# Side-chain changes in an antibody Fv directed at ribosomal protein bS16

The target was bacterial small ribosomal subunit protein bS16: MSVKIRLARRGAKKKPFYRIVAADVESPRDGKFLESVGTYDPMVEPAAIILNEERIRYWMGEGATPTTTVKSILKKQGFSSNPA

The starting binder was an antibody Fv: VH: EVQLVESGGGLVQPGGSLRLSCAASGFKVSISDMNWVRQAPGKGLEWVGEIKSKYKSSTTHYAESVKGRFTISRDDSKNSLYLQMNSLKTEDTAVYYCARFMPEYSDDGGGHLTGAPWGQGTTVTVSS VL: DIVMTQTPLSLSVTPGQPASISCKSSQSVVDFIGIIKLNWVLQKPGQSPQRLIYEASYRASGVPDRFSGSGSGTDFTLKISRVEAEDVGVYYCMQDKDLTTFGQGTKLEIK

In silico complex, binder last:
Amino acid sequence: MSVKIRLARRGAKKKPFYRIVAADVESPRDGKFLESVGTYDPMVEPAAIILNEERIRYWMGEGATPTTTVKSILKKQGFSSNPA
Amino acid sequence: EVQLVESGGGLVQPGGSLRLSCAASGFKVSISDMNWVRQAPGKGLEWVGEIKSKYKSSTTHYAESVKGRFTISRDDSKNSLYLQMNSLKTEDTAVYYCARFMPEYSDDGGGHLTGAPWGQGTTVTVSS
Amino acid sequence: DIVMTQTPLSLSVTPGQPASISCKSSQSVVDFIGIIKLNWVLQKPGQSPQRLIYEASYRASGVPDRFSGSGSGTDFTLKISRVEAEDVGVYYCMQDKDLTTFGQGTKLEIK
């Protein structure tokens, strides 16, 4: 099973408020999300980002890969996949 | 087509035991948080308990009214959810539903998960 | 446990008129990452419950647009802009932020 950590919108189009989700790559178009692990609101300055770092770390430990956009968000927040 | 079908209800005496089943189709119960909800005759809905997805270590939680008496389990090979009910009381008389509360999300393609399906329910009557 | 309190518990509405149901939680139902874990569920007579609204304001698939939800934190409202005969039943608010709890239900009838 291939899992991505990616952005997802709520049902209404053109609302730039996002969920950060762990999702199955094989069926991403069906909206089959495994877990919501954060939120991203680009409409405020600075952009509001809330992460469930423990769950993101869990998914990355299971082999989940973040998309390019999510990687950027994680870097801005100082996230480390390997806390030590 | 997402469906949940409960079975195993019946008449049982106080102090007895009963095991309910919930067969799922159209999704995998192992990757979903699953719930049992009951409704006593003429009353409102009452949450009974949950089993979290395997990605949350299949952790279970129960309403205080059933804790220690009821156990939720899952058989991934049969795509089924179970409710083992022990030490039954007359207050446990209800229709029992299984349900998935997963939120619906869509990306720009308009694809949606079908909502939070509930089964049709199975009736448990606890009476001497 | 988070206690969910609905008002009114019973509502009688002339067809075509609006209806409004209030739900108040004893503590916030917004989760750690900012998602509002508030749902509205309808149980029509003789039927299983069905979800109408999730995340306070989003309609489930197949729910008519005359149903709308709003609210924040602890205070939530379900509105039906024009009640139809098929809308009769019992409406529950439900939180799934910390375990799951239901409101008492609001019975909607046509007069």
């Amino acid at each position: 099973m291939s899992v991505k950590i990616r952005l997802a919108r709520r049902g209404a189009k053109k609302k730039p408020f996002y969920r950060i989700v762990a999702a199955d790559v094989e069926s991403p178009r069906d909206g089959k999300f495994l877990e919501s692990v954060g939120t991203y609101d680009p409409m405020v300055e600075p952009a509001a980002i809330i992460l469930n770092e423990e769950r993101i770390r869990y998914w990355m430990g299971e082999g989940a890969t973040p998309t390019t956009t999510v990687k950027s968000i994680l870097k801005k927040q100082g996230f480390s996949s390997n806390p030590a | 087509e997402v469906q949940l079908v409960e079975s195993g209800g019946g008449l049982v005496q106080p102090g007895g035991s009963l095991r309910l089943s919930c067969a799922a189709s159209g999704f995998k119960v192992s990757i979903s948080d699953m719930n049992w909800v009951r409704q006593a005759p003429g009353k409102g809905l009452e949450w009974v308990g949950e089993i979290k997805s395997k990605y949350k270590s299949s952790t279970t939680h129960y309403a205080e009214s059933v804790k220690g008496r009821f156990t939720i389990s899952r058989d991934d090979s049969k795509n089924s959810l179970y409710l083992q009910m022990n030490s039954l009381k007359t207050e446990d008389t209800a229709v029992y539903y299984c349900a998935r509360f997963m939120p619906e999300y869509s990306d720009d393609g308009g694809g949606h998960l079908t909502g939070a399906p509930w089964g049709q329910g199975t009736t448990v009557t606890v009476s001497s | 446990d988070i206690v969910m309190t609905q008002t009114p518990l019973s509502l009688s509405v002339t067809p075509g008129q609006p209806a409004s149901i209030s739900c108040k939680s004893s503590q916030s139902v917004v989760d750690f990452i900012g998602i509002i874990k508030l749902n509205w569920v309808l149980q029509k007579p003789g039927q299983s419950p069905q979800r109408l609204i999730y995340e306070a304001s989003y309609r489930a698939s197949g729910v008519p647009d005359r149903f709308s939800g709003s609210g924040s934190g602890t205070d939530f409202t379900l509105k039906i802009s024009r009640v139809e005969a098929e809308d009769v039943g019992v409406y529950y608010c439900m939180q799934d932020k910390d375990l799951t709890t239901f409101g008492q239900g609001t019975k909607l009838e046509i007069k």

Binder residues carry the prefix H: (heavy chain) or L: (light chain), and unprefixed residues belong to the target. Numbering is sequential along each chain and follows no antibody scheme. All structures and binding differences were predicted computationally, and none was observed experimentally.

The site lay largely on target strands bearing Arg10, Arg19, Leu34 to Thr39, Ile50 and Asn52, bordered by a loop containing Phe33 and a helix containing Trp59. The heavy chain faced the loop and helix, the light chain faced Arg10, Thr39 and Asn52, and both reached Arg19. Each mutant was made from, and compared with, the best design so far, termed the incumbent.

## H:Lys28 to Thr

H:Lys28, in CDR-H1, had no persistent contact with the target. The threonine mutant tied with the incumbent in predicted binding and was not retained. Threonine made no lasting contact either, suggesting that the position lay outside the interface.

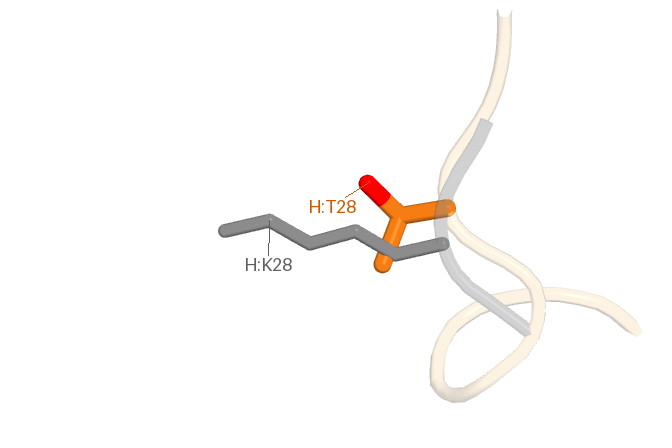
H:Lys28 (gray) to Thr (orange), with no target residue (blue in other close-ups) near enough to be drawn. In every panel, a dashed line is a polar contact in that particular model; some don't hold up in repeat predictions, and the text doesn't count them.

## H:Tyr105 to Leu

H:Tyr105, in CDR-H3, lay against Arg19 and Phe33 and hydrogen-bonded to Ser36. Leucine was predicted to enhance engagement with the target, and this mutant became the incumbent. It gave up the hydrogen bond but kept Arg19 and Phe33 and reached Ala8, while H:Pro103 settled against Phe33. A compact nonpolar side chain probably fitted this patch well enough to outweigh the lost bond.

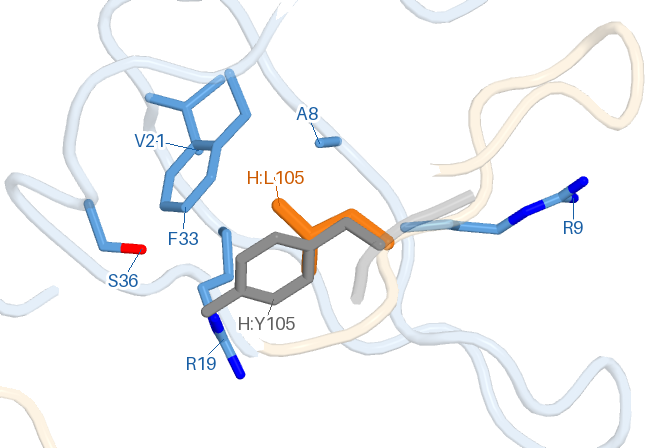
H:Tyr105 to Leu, with Ala8, Arg9, Arg19, Val21, Phe33 and Ser36.

## H:Gly110 to Tyr

Tyrosine replaced H:Gly110, a CDR-H3 residue without stable target contacts. Computed binding was on par with that of the incumbent, which was kept. The ring only grazed Arg9, apparently burying too little surface to matter.

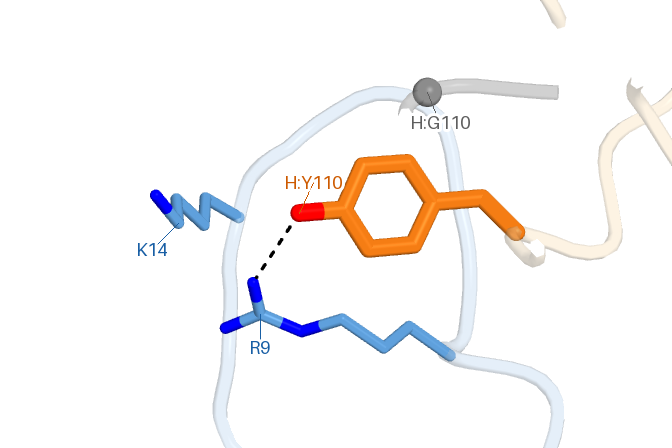
H:Gly110 to Tyr near Arg9 and Lys14, with the old binder superposed on the new pose.

## L:Tyr54 to Arg

The framework residue L:Tyr54 made only glancing contact with Gly11. The predicted effect of arginine on affinity was detrimental, and the change was discarded. Its positive charge lay near Arg19, the binder shifted, and H:Met102 lost its contact with Phe33. Repulsion from this basic part of the target was a likely cause.

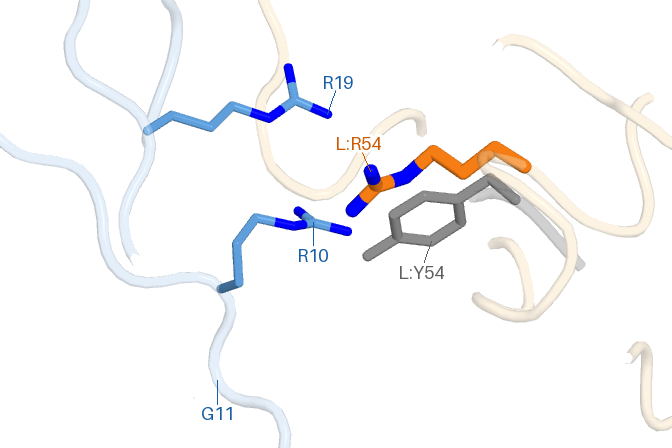
L:Tyr54 to Arg, with Arg10, Gly11 and Arg19.

## H:Gly110 to Asp

Aspartate was evaluated in place of H:Gly110, which did not steadily touch the target. The mutant was modelled to bind about as strongly as the incumbent, so glycine stayed. Aspartate formed a salt bridge with Arg9, while H:Pro103 parted from Phe33. The gain and loss may have cancelled, or the bridge may have been too exposed to water to contribute much.

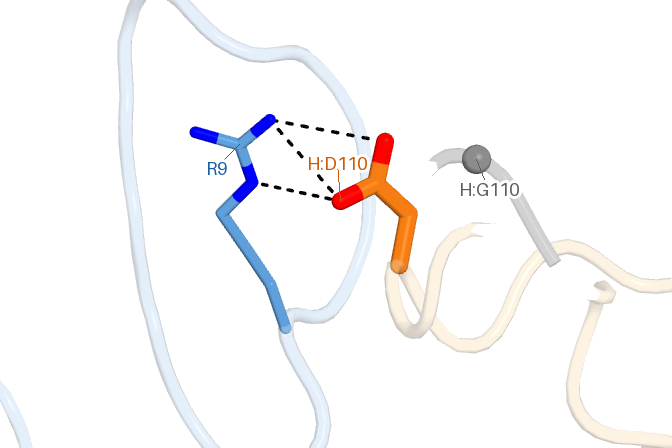
H:Gly110 to Asp near Arg9, with the old binder superposed on the new pose.

## H:Pro103 to Trp

H:Pro103, in CDR-H3, rested against Phe33. The binder bearing tryptophan underperformed the incumbent in predicted binding and was set aside. The indole touched Arg19 as well as Phe33, so the contacts alone did not explain the decline. Its bulk may have been awkward for the loop to accommodate.

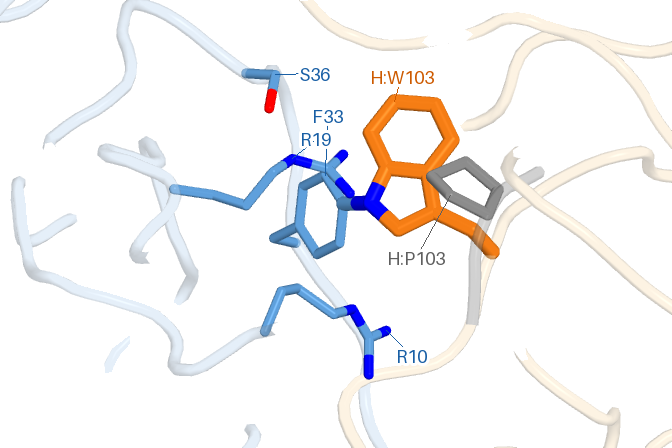
H:Pro103 to Trp, with Arg10, Arg19, Phe33 and Ser36.

## L:Tyr54 to Ile

Isoleucine replaced L:Tyr54, the framework residue that brushed Gly11. The computed comparison with the incumbent was a tie, and tyrosine remained. Isoleucine had no lasting target contact, and the binder moved: H:Met102 met Glu35, H:Glu104 met Lys32, H:Asp107 approached the like-charged Asp30, and H:Pro103 left Phe33. The ring thus seemed dispensable in this design, supporting charge as the problem with arginine.

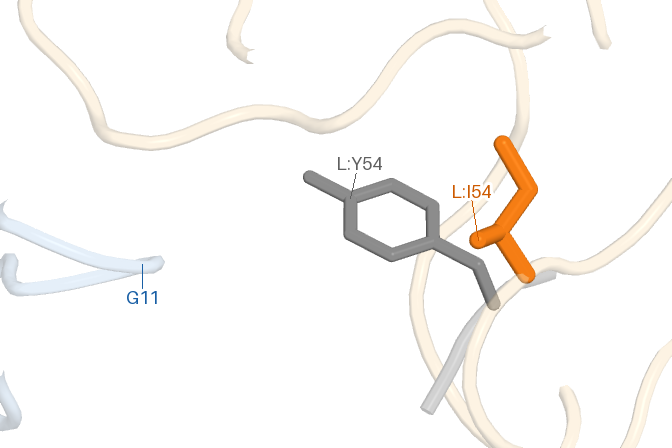
L:Tyr54 to Ile, with Gly11.

## H:Pro103 to Glu

H:Pro103, which leaned on Phe33, was changed to glutamate. Engagement was expected to be preserved, and the incumbent stood. Glutamate scarcely reached Phe33, and in a shifted pose H:Met102 lost that residue while H:Asp107 gained a salt bridge to Arg6. Proline itself was apparently not required, which pointed to size as the drawback of tryptophan.

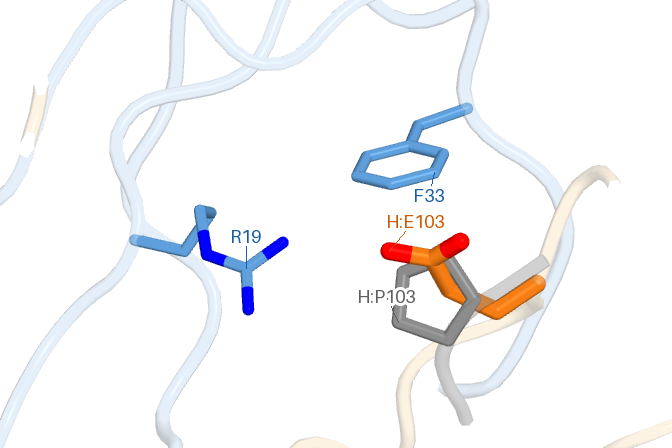
H:Pro103 to Glu, with Arg19 and Phe33.

## L:Ile35 to Asp

L:Ile35, in CDR-L1, sat against the strand residues Arg19 and Thr39. Predicted binding of the aspartate mutant was far weaker than that of the incumbent, and it was rejected. No reliable pose emerged, so its contacts were unknown. Although an acid might seem suited to Arg19, it probably sacrificed nonpolar packing and placed a charge where shedding water was costly.

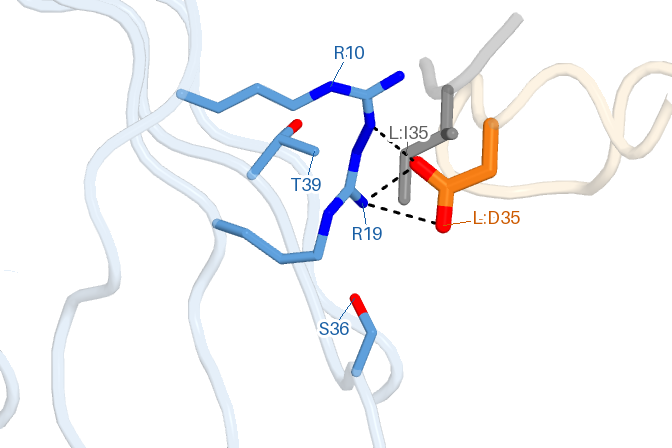
L:Ile35 to Asp, with Arg10, Arg19, Ser36 and Thr39.

## L:Ile35 to Trp

Tryptophan offered a larger hydrophobic group where L:Ile35 met Arg19 and Thr39. Its computed effect on affinity was severely detrimental, and isoleucine was kept. Again, the binder could not be placed with confidence. Together with the aspartate result, this suggested a confined space that selected for size and shape as well as hydrophobicity.

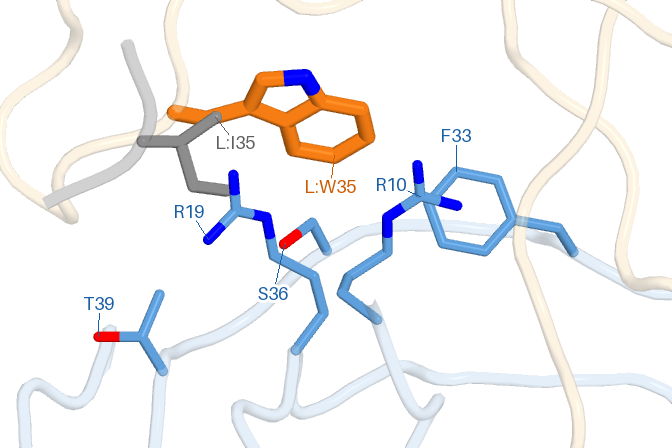
L:Ile35 to Trp, with Arg10, Arg19, Phe33, Ser36 and Thr39.

## H:Leu113 to Phe

Phenylalanine was evaluated at H:Leu113, a CDR-H3 residue that only skimmed Phe33 in the incumbent. The mutant was predicted to bind about equally well and was not carried forward. The ring found no steady partner, implying that the light contact of leucine had contributed little.

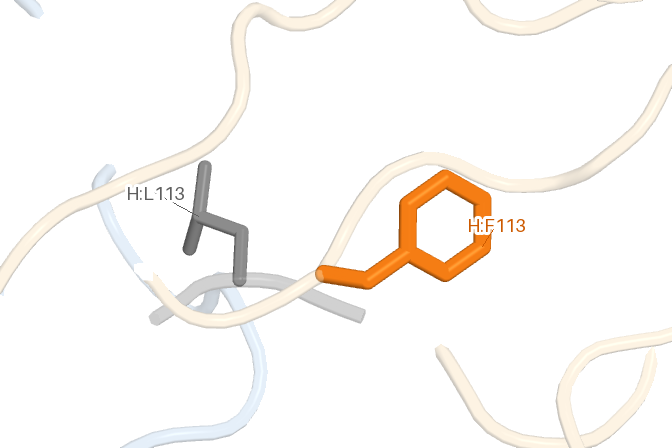
H:Leu113 to Phe, with the old binder superposed on the new pose and no target residue near enough to be drawn.

## L:Tyr58 to Gln

L:Tyr58, in CDR-L2, hydrogen-bonded to Arg10 and lay against both Arg10 and Ala12. The glutamine mutant fell far short of the incumbent in modelled binding and was dropped. Glutamine still touched Arg10, but the hydrogen bond and the Ala12 contact were gone. The rigid ring probably gave the arginine a broad face to rest on while positioning the hydroxyl, which a flexible amide could not reproduce.

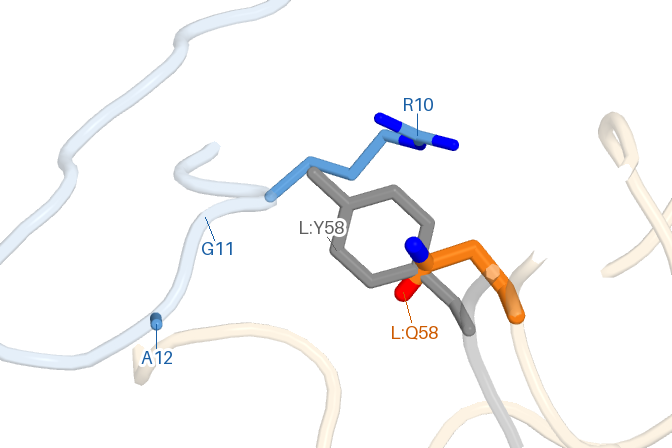
L:Tyr58 to Gln, with Arg10, Gly11 and Ala12.

## L:Phe32 to Glu

L:Phe32, in CDR-L1, rested its ring on Asn52. Between the glutamate mutant and the incumbent, the predicted advantage went to the mutant, which became the new incumbent. Glutamate hydrogen-bonded to Asn52. A polar partner plausibly suited this amide better than a nonpolar ring had.

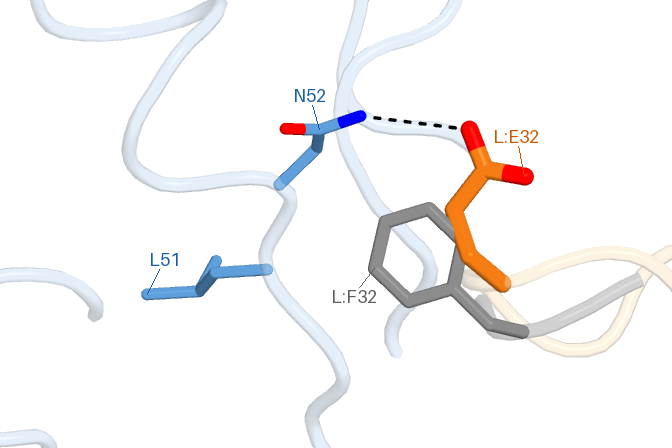
L:Phe32 to Glu, with Leu51 and Asn52.

## L:Glu55 to Asp

L:Glu55, in CDR-L2, lay against Arg10 and formed salt bridges with Arg10 and Arg19. Shortening it to aspartate was predicted to enhance engagement, and the change was carried forward. The residue's own contacts were unaltered. Elsewhere, H:Ile31 reached Gly31, H:Glu104 formed a backbone hydrogen bond with Gly11, and H:Asp107 met Phe33 as H:Met102 left it. The shorter acid may have held the arginines while letting the heavy chain seat more favorably.

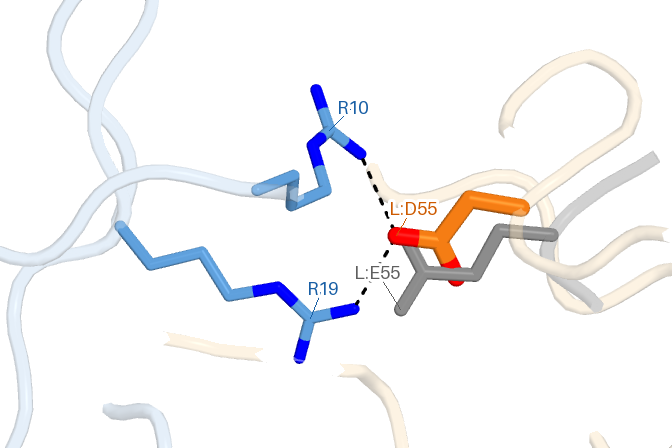
L:Glu55 to Asp, with Arg10 and Arg19.

## L:Asp55 to Trp

Tryptophan replaced L:Asp55, the ionic partner of Arg10 and Arg19. Computed binding was far weaker than that of the incumbent, so aspartate stayed. No trustworthy pose was obtained from which to read contacts. Loss of the negative charge, added bulk, or both could have been responsible.

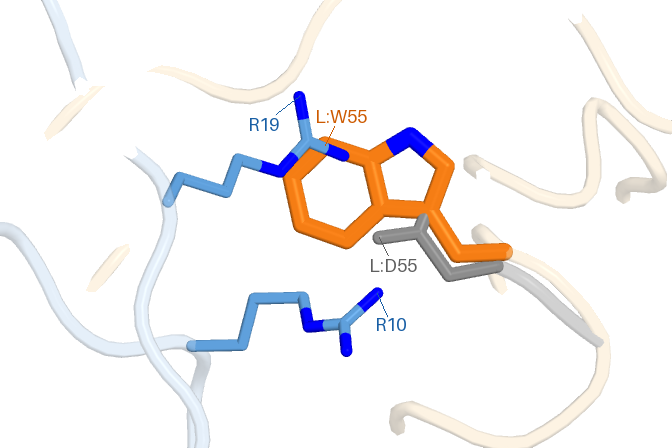
L:Asp55 to Trp near Arg10 and Arg19, with the mutant superposed on the earlier design's pose.

## H:His112 to Tyr

H:His112, in CDR-H3, made marginal contact with Asp30 and Phe33. Tyrosine had no appreciable predicted effect on affinity and was not adopted. It lay against Ala8, Val21, Ala23, Lys32 and Phe33. H:Met102 and H:Pro103 gained Phe33 and H:Leu105 gained Ala8, whereas H:Asp107 and H:Leu113 lost Phe33. The loop seemed to have exchanged one arrangement for another of similar worth, despite the broader contact.

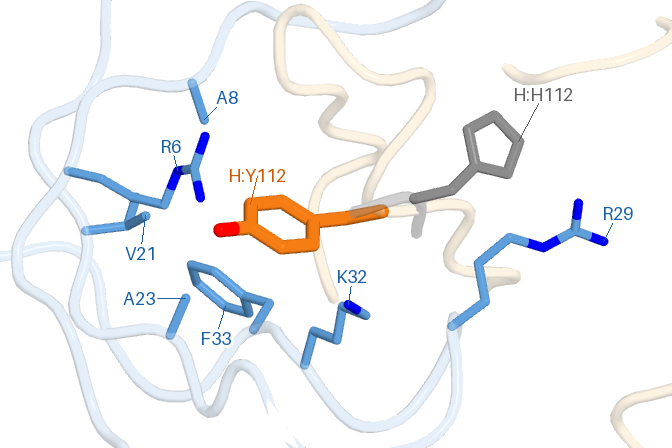
H:His112 to Tyr, with Arg6, Ala8, Val21, Ala23, Arg29, Lys32 and Phe33.

## The resulting design and the preferences of the site

The best design overall combined H:Tyr105 to Leu, L:Phe32 to Glu and L:Glu55 to Asp: VH: EVQLVESGGGLVQPGGSLRLSCAASGFKVSISDMNWVRQAPGKGLEWVGEIKSKYKSSTTHYAESVKGRFTISRDDSKNSLYLQMNSLKTEDTAVYYCARFMPELSDDGGGHLTGAPWGQGTTVTVSS VL: DIVMTQTPLSLSVTPGQPASISCKSSQSVVDEIGIIKLNWVLQKPGQSPQRLIYDASYRASGVPDRFSGSGSGTDFTLKISRVEAEDVGVYYCMQDKDLTTFGQGTKLEIK

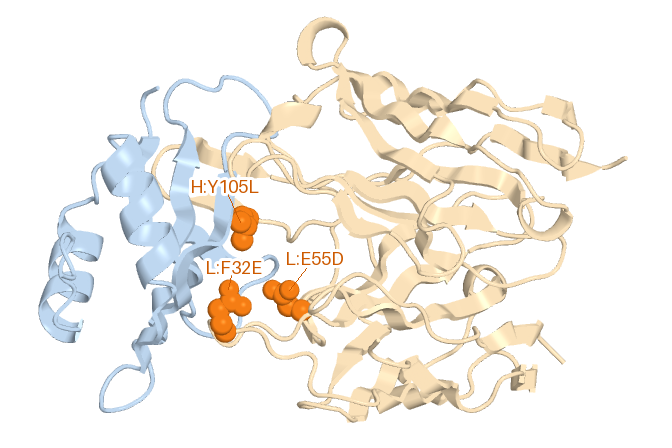
The final complex, with the target pale blue, the binder pale orange and side chains differing from the start as orange spheres.

This design was predicted to bind far better than the starting Fv, and its interface was modelled with confidence.

The predictions favored a binder organized around Arg10 and Arg19. These were best served by an acid at L:55, with aspartate preferred to glutamate, by tyrosine at L:58, and by compact aliphatic side chains at L:Ile35 and H:Leu105, the latter also covering Phe33. At Asn52, the hydrogen-bonding L:Glu32 was preferred to phenylalanine. L:Ile33 along the strands and H:Tyr55 against the helix also contributed contacts, but neither was varied.

The predictions disfavored aspartate or tryptophan at L:35, tryptophan at L:55 or H:103, glutamine at L:58, and a positive charge at L:54 beside Arg19. The changes tried at H:28, H:110, H:112 and H:113 brought no expected gain, even when they added a salt bridge or wider packing. Matching size and charge around the central arginines appeared to matter more than enlarging the interface.